# Fitting a minibinder to a STAS/SEC14 domain

A tryptophan sits near the end of a greasy helix in a STAS/SEC14 domain-containing protein from Myxococcota. That helix, with its leucines, valines and adjacent glycines, was the landing site for a three-helix minibinder of 63 residues. Every structure and binding outcome here was computed, and none was measured.

Target sequence: MSSHDQPPITVEERGELLITTYYGAATDAQYRAHLEEMDALVESNLRDSSRRWAVIVDASRWLKSTARQRQMHAEWMKRHEEMMRGRTAGIAFVIESALVRGGLTAVLWLAPLPCPHVVVKTLDDAIVWCEQKLCEMRMSAAR

Starting binder: MSISDDEKEEIFEEALERVRRDKSPENIQQVIKVLKELPDDDESDQLEDIKEFLKAYAKKLSS

A model of the two together, with the target as the first chain:
């Protein structure tokens, strides 16, 4: 195991869950590469028009980003807004700080994302919530 | 005096519940007040972004 090989941001596809984990500071180039990886995953999953997924953003270890990175992420979300509205069962943010969780919860009530979303303290809570949203989406489609 | 994460969350839940029920400038300002008065974590950049958003939103509602 080499410390040189640990990327600051990873993405794991676990069944219908897409789990992004922040481990540490990323350069703007690393952050851009991460968003390009996400673009490829979105495109691959969209090839199956029946596929749905849920997203977990695990920021429990690292939450900091530069203003440039926040701008890049916002532009990325805008590009994928229609996909989020139609294909994403939910987005769960995993955040350890009680103040950031409460503040972000208020922000999301005032300016909601185009799909269900929640702010939780642990990855396990995010997984439980996301699995429930996937189940609800499947049941709605099966009527 | 040290306030635990659980205590911060409990205090915040009252302010958040008011915003959930009524998105008035007064209730939004209460959330901002809680963010300012509780001890900061290492997440100060994110808290400033949140406070700026909430302030702008409340100002928009007041105009």
């Amino acid at each position: 195991m080499s410390s040189h090989d640990q990327p600051p941001i990873t993405v794991e596809e676990r069944g219908e869950l897409l789990i992004t984990t922040y481990y540490g500071a990323a350069t703007d180039a690393q952050y851009r590469a991460h968003l390009e990886e996400m673009d490829a995953l979105v495109e691959s999953n969209l090839r199956d028009s029946s596929r749905r997924w849920a997203v977990i953003v695990d920021a429990s270890r690292w939450l900091k980003s530069t203003a440039r990175q926040r701008q890049m992420h916002a532009e990325w979300m805008k590009r994928h807004e229609e996909m989020m509205r139609g294909r994403t069962a939910g987005i769960a943010f995993v955040i350890e700080s009680a103040l950031v969780r409460g503040g972000l919860t208020a922000v999301l009530w005032l300016a909601p994302l185009p799909c269900p979303h929640v702010v939780v303290k642990t990855l396990d809570d995010a997984i439980v919530w996301c699995e429930q949203k996937l189940c609800e989406m499947r049941m709605s489609a099966a009527r | 005096m040290s306030i635990s994460d659980d205590e911060k969350e409990e205090i915040f839940e009252e302010a958040l519940e008011r915003v959930r029920r009524d998105k008035s400038p007064e209730n939004i300002q209460q959330v901002i007040k809680v963010l300012k008065e509780l001890p900061d974590d290492d997440e100060s950049d994110q808290l400033e972004d949140i406070k700026e958003f909430l302030k702008a939103y409340a100002k928009k509602l007041s105009s």

Each mutant was built from and compared with the best design so far, called the parent. All mutations were in the binder. Below, residues numbered under 60 belong to the binder, and those above 60 to the target.

## 1. R20A and L54M

Arg20, in the binder's first helix, lay against the target's Trp109. Leu54, in the third, grazed Ala106, Val107 and Leu110. Incorporating R20A and L54M was predicted to reduce affinity sharply, and the mutant had no reliable docked position. Alanine cannot cover an indole ring as arginine's long side chain can, which may explain the loss, but the two mutations were not separated.

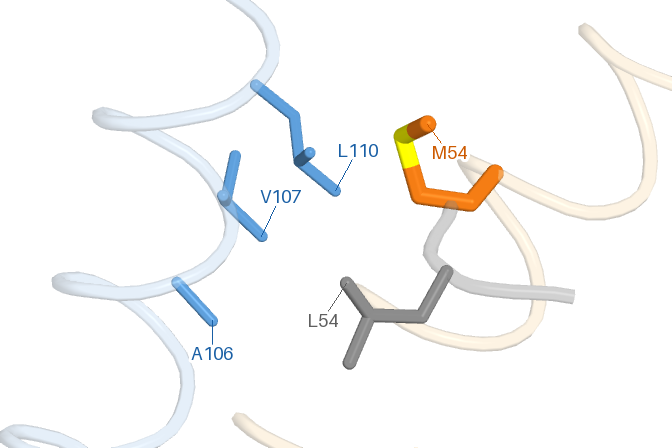
L54M beside target Ala106, Val107 and Leu110, overlaid on the parent's pose, with the old side chain gray, the new one orange and target residues blue. Here and below, any dashes link polar atoms that lie close in one sampled model; a bond that most other predictions lack is treated as absent in the text.

## 2. L35K

Leu35, in the second helix, rested on the target's Leu99 and Gly103. L35K made the binder bind far worse in the prediction, leaving its placement uncertain. Lysine probably brought a charge into a nonpolar patch with nothing to balance it.

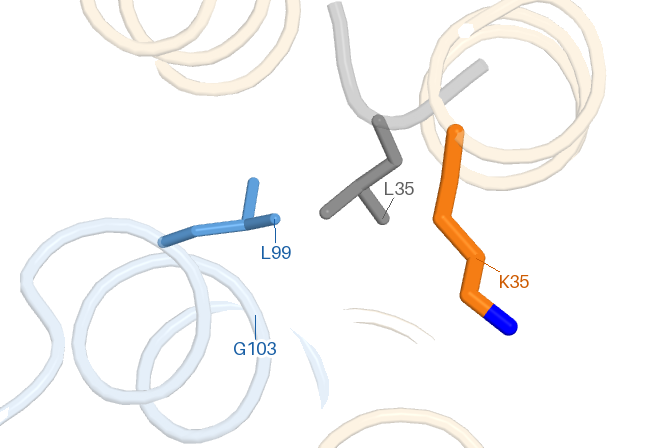
L35K beside target Leu99 and Gly103.

## 3. Y57A

Tyr57, late in the third helix, leaned on the target's Leu110. Against the target, Y57A made for a much weaker predicted binder, with no dependable pose. A methyl group likely covered too little of the leucine.

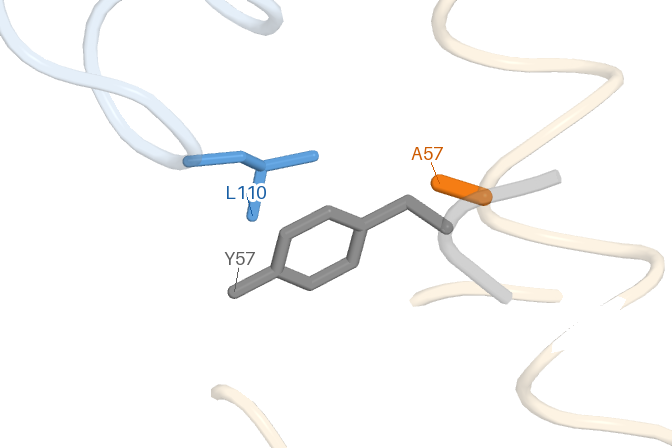
Y57A near target Leu110, overlaid on the parent's pose.

## 4. D49Y and L54W

Asp49, in the third helix, formed a salt bridge with the target's Arg70, while Leu54 brushed Ala106, Val107 and Leu110. Introducing D49Y and L54W cut predicted affinity steeply, and no convincing complex emerged. The pair removed a charge and added bulky rings, so crowding was plausible, though neither mutation could be blamed individually.

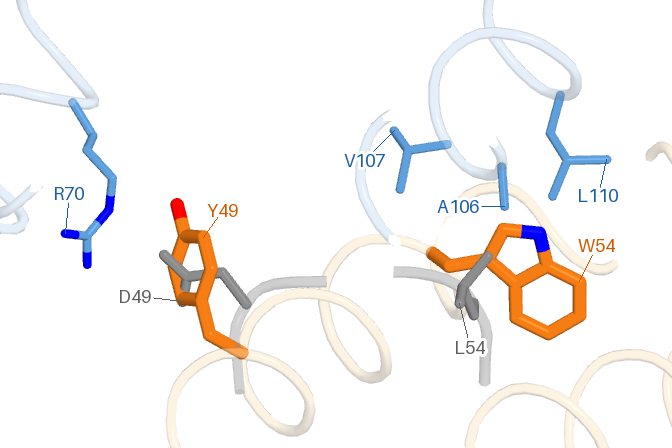
D49Y and L54W with target Arg70, Ala106, Val107 and Leu110, overlaid on the parent's pose.

## 5. D49G

This mutation removed the side chain of Asp49, the salt-bridge partner of the target's Arg70. With D49G, the binder was predicted to bind better, and the mutant became the parent.

Gly49 hardly reached Arg70. Elsewhere, Pro39 met the target's Leu99, and Glu43 settled against Ser97 with a hydrogen bond. The binder also lost Glu9's salt bridge to Arg101, Leu16's contact with Ala106 and Lys23's hydrogen bond to the Trp109 backbone. Glycine usually destabilizes a helix, but here it may have let the binder sit more favorably.

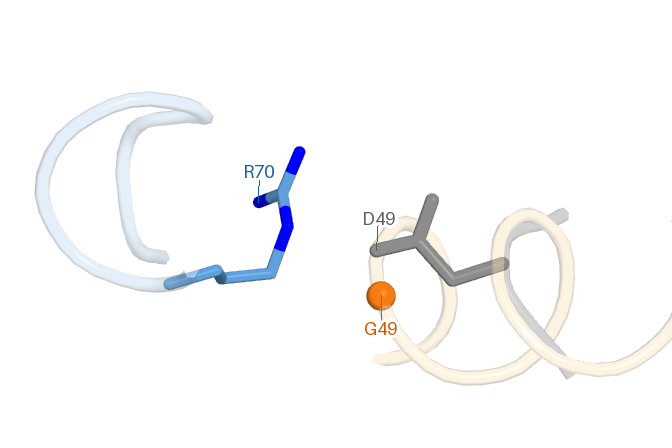
D49G beside target Arg70.

## 6. Q46M

In the new parent, Gln46 of the third helix touched the target's Trp62 and Val100. Q46M made for a far poorer binder in the model.

Met46 contacted Leu63 and Val100. Glu43 also reached both, and Leu38 met Leu99, but Pro39 left Leu99 and Ile50 left Leu104. Methionine looked suited to these hydrophobic neighbors, yet swapping out the polar amide may have disturbed the surrounding fit.

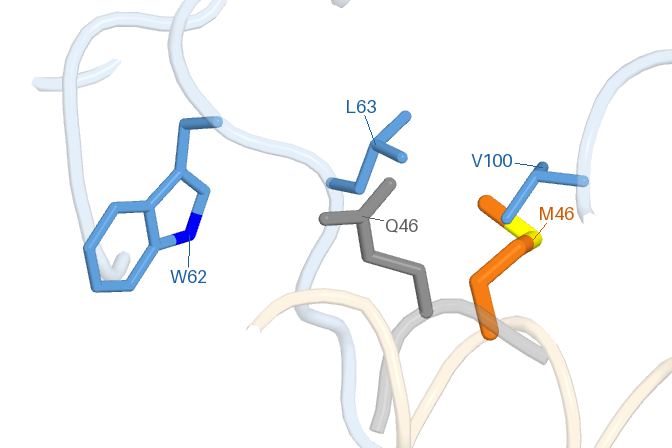
Q46M among target Trp62, Leu63 and Val100.

## 7. F12H and L35Y

Phe12, in the first helix, covered the target's Leu99 and Gly102, while Leu35 now only skimmed Leu99 and Gly103. Incorporating F12H and L35Y greatly lowered computed affinity.

His12 kept Leu99 but lost Gly102. Tyr35 lay against Gly103 and hydrogen-bonded to the backbone there and at Leu99. Despite some new contacts elsewhere, Leu16 came away from Trp109, Pro39 from Leu99 and Leu54 from Val107. The hydrogen bonds apparently did not repay the lost packing.

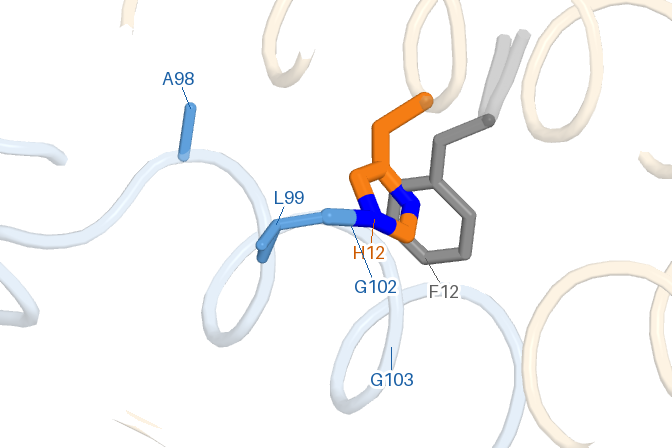
F12H near target Ala98, Leu99, Gly102 and Gly103.

## 8. I50L and Y57W

Ile50, in the third helix, nestled against the target's Gly103, Leu104 and Val107, and Tyr57 rested on Leu110. Together, I50L and Y57W made the binder bind much worse by prediction, without a trustworthy pose. Both mutations looked conservative, but moving a branch point or enlarging a ring could have spoiled a close fit. Their separate effects remained unknown.

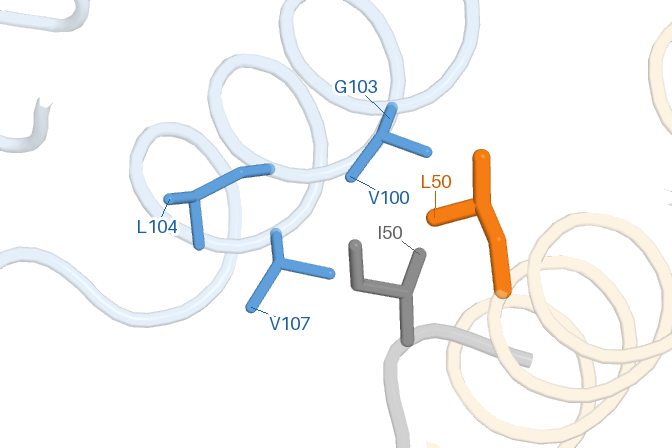
I50L among target Val100, Gly103, Leu104 and Val107.

## 9. F12H

Here Phe12, lying over the target's Leu99 and Gly102, was changed alone. F12H made for a far weaker predicted binder that could not be placed with confidence. Glycine leaves a flat spot on a helix, and phenylalanine probably suited it better than the smaller, more polar histidine.

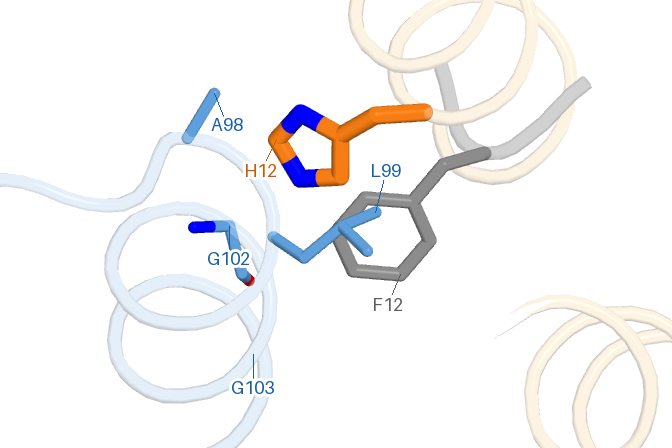
F12H near target Ala98, Leu99, Gly102 and Gly103, overlaid on the parent's pose.

## 10. K23P and Y57A

Lys23, in the loop after the first helix, shared the target's Leu110 with Tyr57. Adding K23P and Y57A was expected to reduce affinity.

Pro23 and Ala57 made only glancing contact with Leu110, although Leu47 picked up Leu99. Uncovering Leu110 was the likely cost. The drop was milder than for Y57A alone, but the parents differed, so proline could not be credited with a rescue.

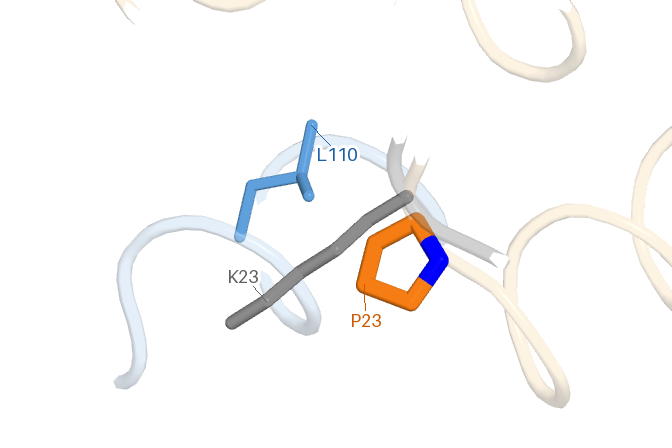
K23P beside target Leu110.

## 11. I3L and L38F

Ile3, near the binder's N-terminus, had no lasting contact with the target, and Leu38, in the second helix, just grazed the target's Leu99. I3L and L38F made the binder bind better in the prediction, and both were carried into the next parent.

Leu3 still had no stable target contact, and Phe38 still only grazed Leu99, so the contacts did not explain the gain. Better packing within the binder was possible, but neither mutation was tried alone.

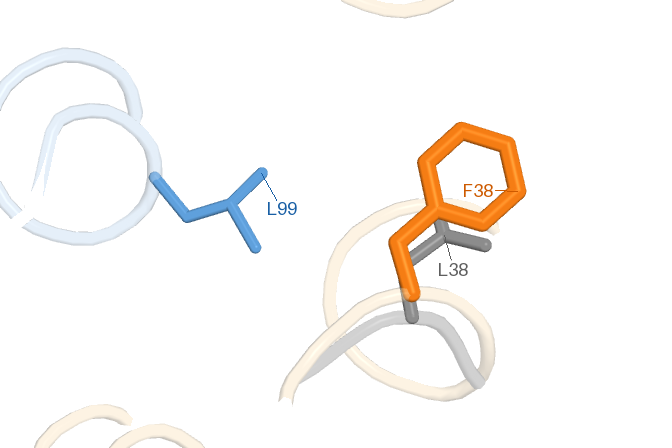
L38F beside target Leu99.

## 12. Q46M

In this parent, Gln46 sat against the target's Leu63 and Val100. Q46M made for a worse predicted binder.

Met46 kept both contacts, while Asp40 gained a hydrogen bond to Ser97 and Ile50 reached Val100. However, Glu43 lost its hydrogen bond to Ser97, and Pro39 again left Leu99. The cost seemed to lie in the neighbors' rearrangement.

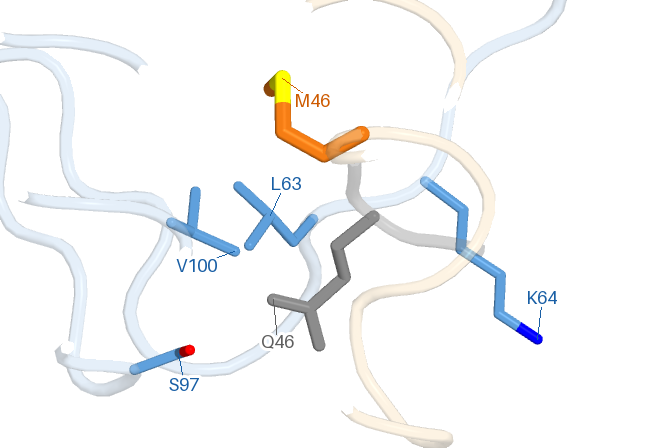
Q46M among target Leu63, Lys64, Ser97 and Val100.

## 13. D45E and Q46M

Asp45, in the third helix, formed a salt bridge with the target's Lys64, next to Gln46 on Leu63 and Val100. Incorporating D45E and Q46M lowered predicted affinity severely.

Glu45 gave up Lys64, instead touching Ser65 and making backbone-involving hydrogen bonds with Thr66 and Arg70. Met46 held its contacts, and Pro39 lost Leu99. The fall exceeded that of Q46M alone, suggesting that the shorter aspartate placed its charge better.

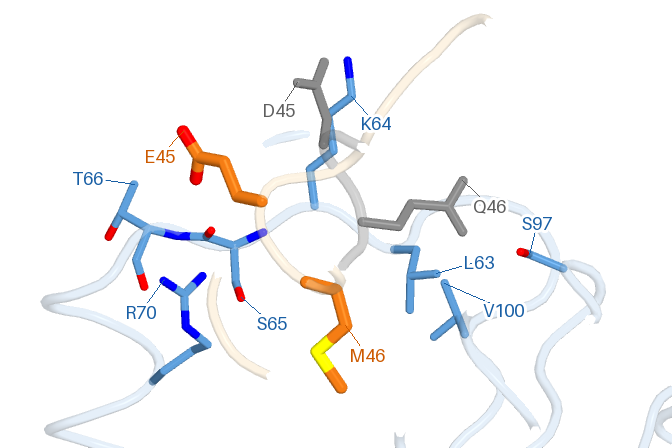
D45E and Q46M with target Leu63, Lys64, Ser65, Thr66, Arg70, Ser97 and Val100.

## 14. D41P and Y57S

Asp41, at the start of the third helix, had no persistent target contact, whereas Tyr57 covered the target's Leu110. With D41P and Y57S, the binder was modeled as binding far worse.

The pose shifted, and neither new residue held on to the target. Losing the ring at position 57 fitted the earlier alanine results, though proline's backbone constraint may also have contributed.

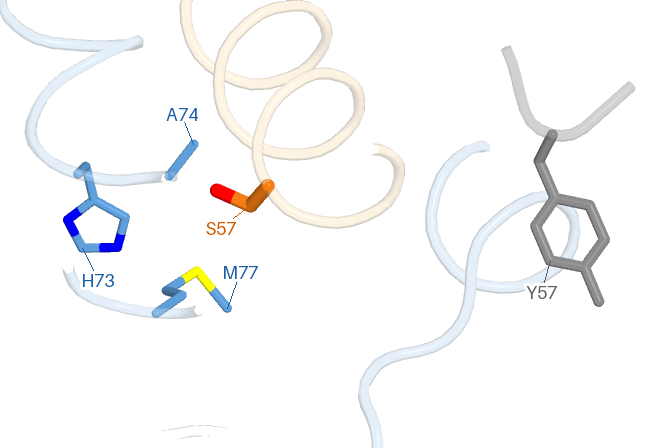
Y57S with target His73, Ala74 and Met77, the parent overlaid on the mutant's pose.

## 15. L35Y

Leu35, in light contact with the target's Leu99 and Gly103, was now changed to tyrosine alone. L35Y made for a much worse binder in the calculation.

Tyr35 touched Leu99 and hydrogen-bonded to the backbone of Leu99 and Gly103. Ile50 gained Val100 but lost Leu104, Pro39 lost Leu99, and Leu54 lost Val107. The larger side chain probably wedged its neighbors away from the target helix.

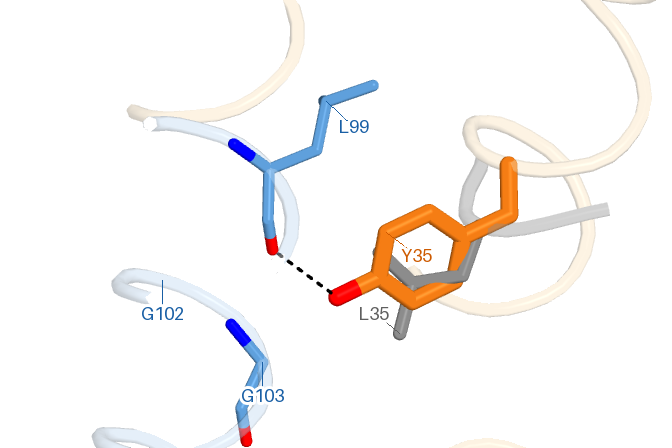
L35Y beside target Leu99, Gly102 and Gly103.

## 16. F12H

Phe12 still lay across the target's Leu99 and Gly102 in this parent. Introducing F12H was predicted to reduce affinity drastically, and the pose became unreliable. As before, a polar ring seemed a poor match for this nonpolar surface.

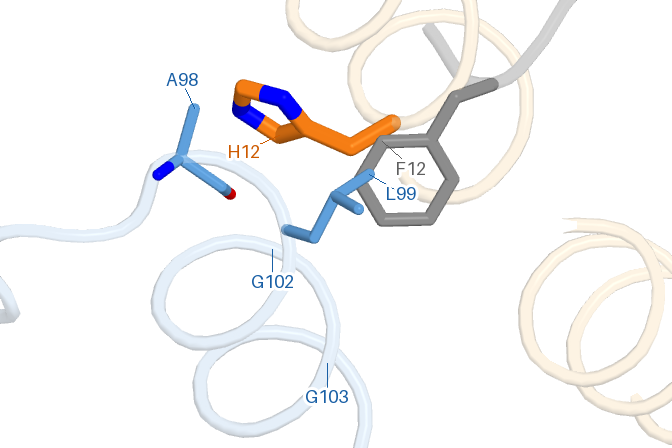
F12H near target Ala98, Leu99, Gly102 and Gly103.

## What this target wants

The best design was mutant 11, carrying I3L, L38F and D49G. It was predicted to bind far better than the starting design, with a confidently modeled interface.

Final binder: MSLSDDEKEEIFEEALERVRRDKSPENIQQVIKVLKEFPDDDESDQLEGIKEFLKAYAKKLSS

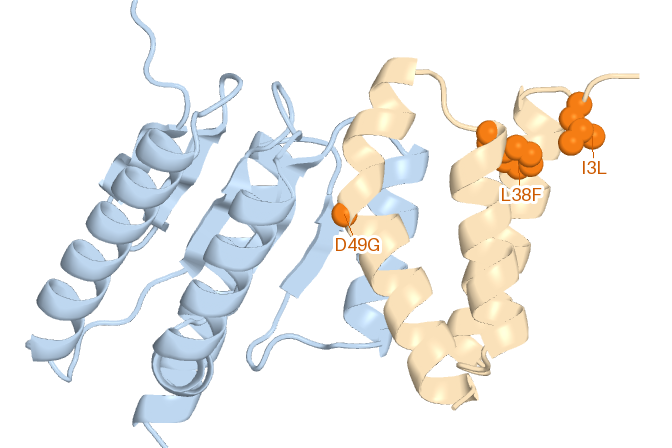
The final complex, with the target pale blue, the binder pale orange and the side chains changed by I3L, L38F and D49G as orange spheres.

The predictions favored close nonpolar coverage of the target helix from Leu99 to Leu110. The clearest preferences were for a hydrophobic ring at binder position 12, over Leu99 and Gly102, a compact nonpolar residue at 35, and tyrosine at 57, against Leu110. Ile50 and Leu54 supplied aliphatic contacts around Val107, with Phe53 alongside. Leu16, Arg20 and Lys23 surrounded Trp109, while Pro39 and Leu47 met Leu99 and Val100. These supporting positions were changed only in pairs or not at all, so their requirements were less certain.

At the rim, the models favored keeping glutamine at 46. In the final design, Asp42 and Asp45 paired with the target's Lys64, Glu43 with Ser97, and Glu52 with Arg70, while position 49 did better with glycine than with its original salt bridge.

The predictions argued against histidine at 12, lysine or tyrosine at 35, methionine at 46 and small residues at 57. They also cautioned against chasing new hydrogen bonds at the expense of existing hydrophobic packing.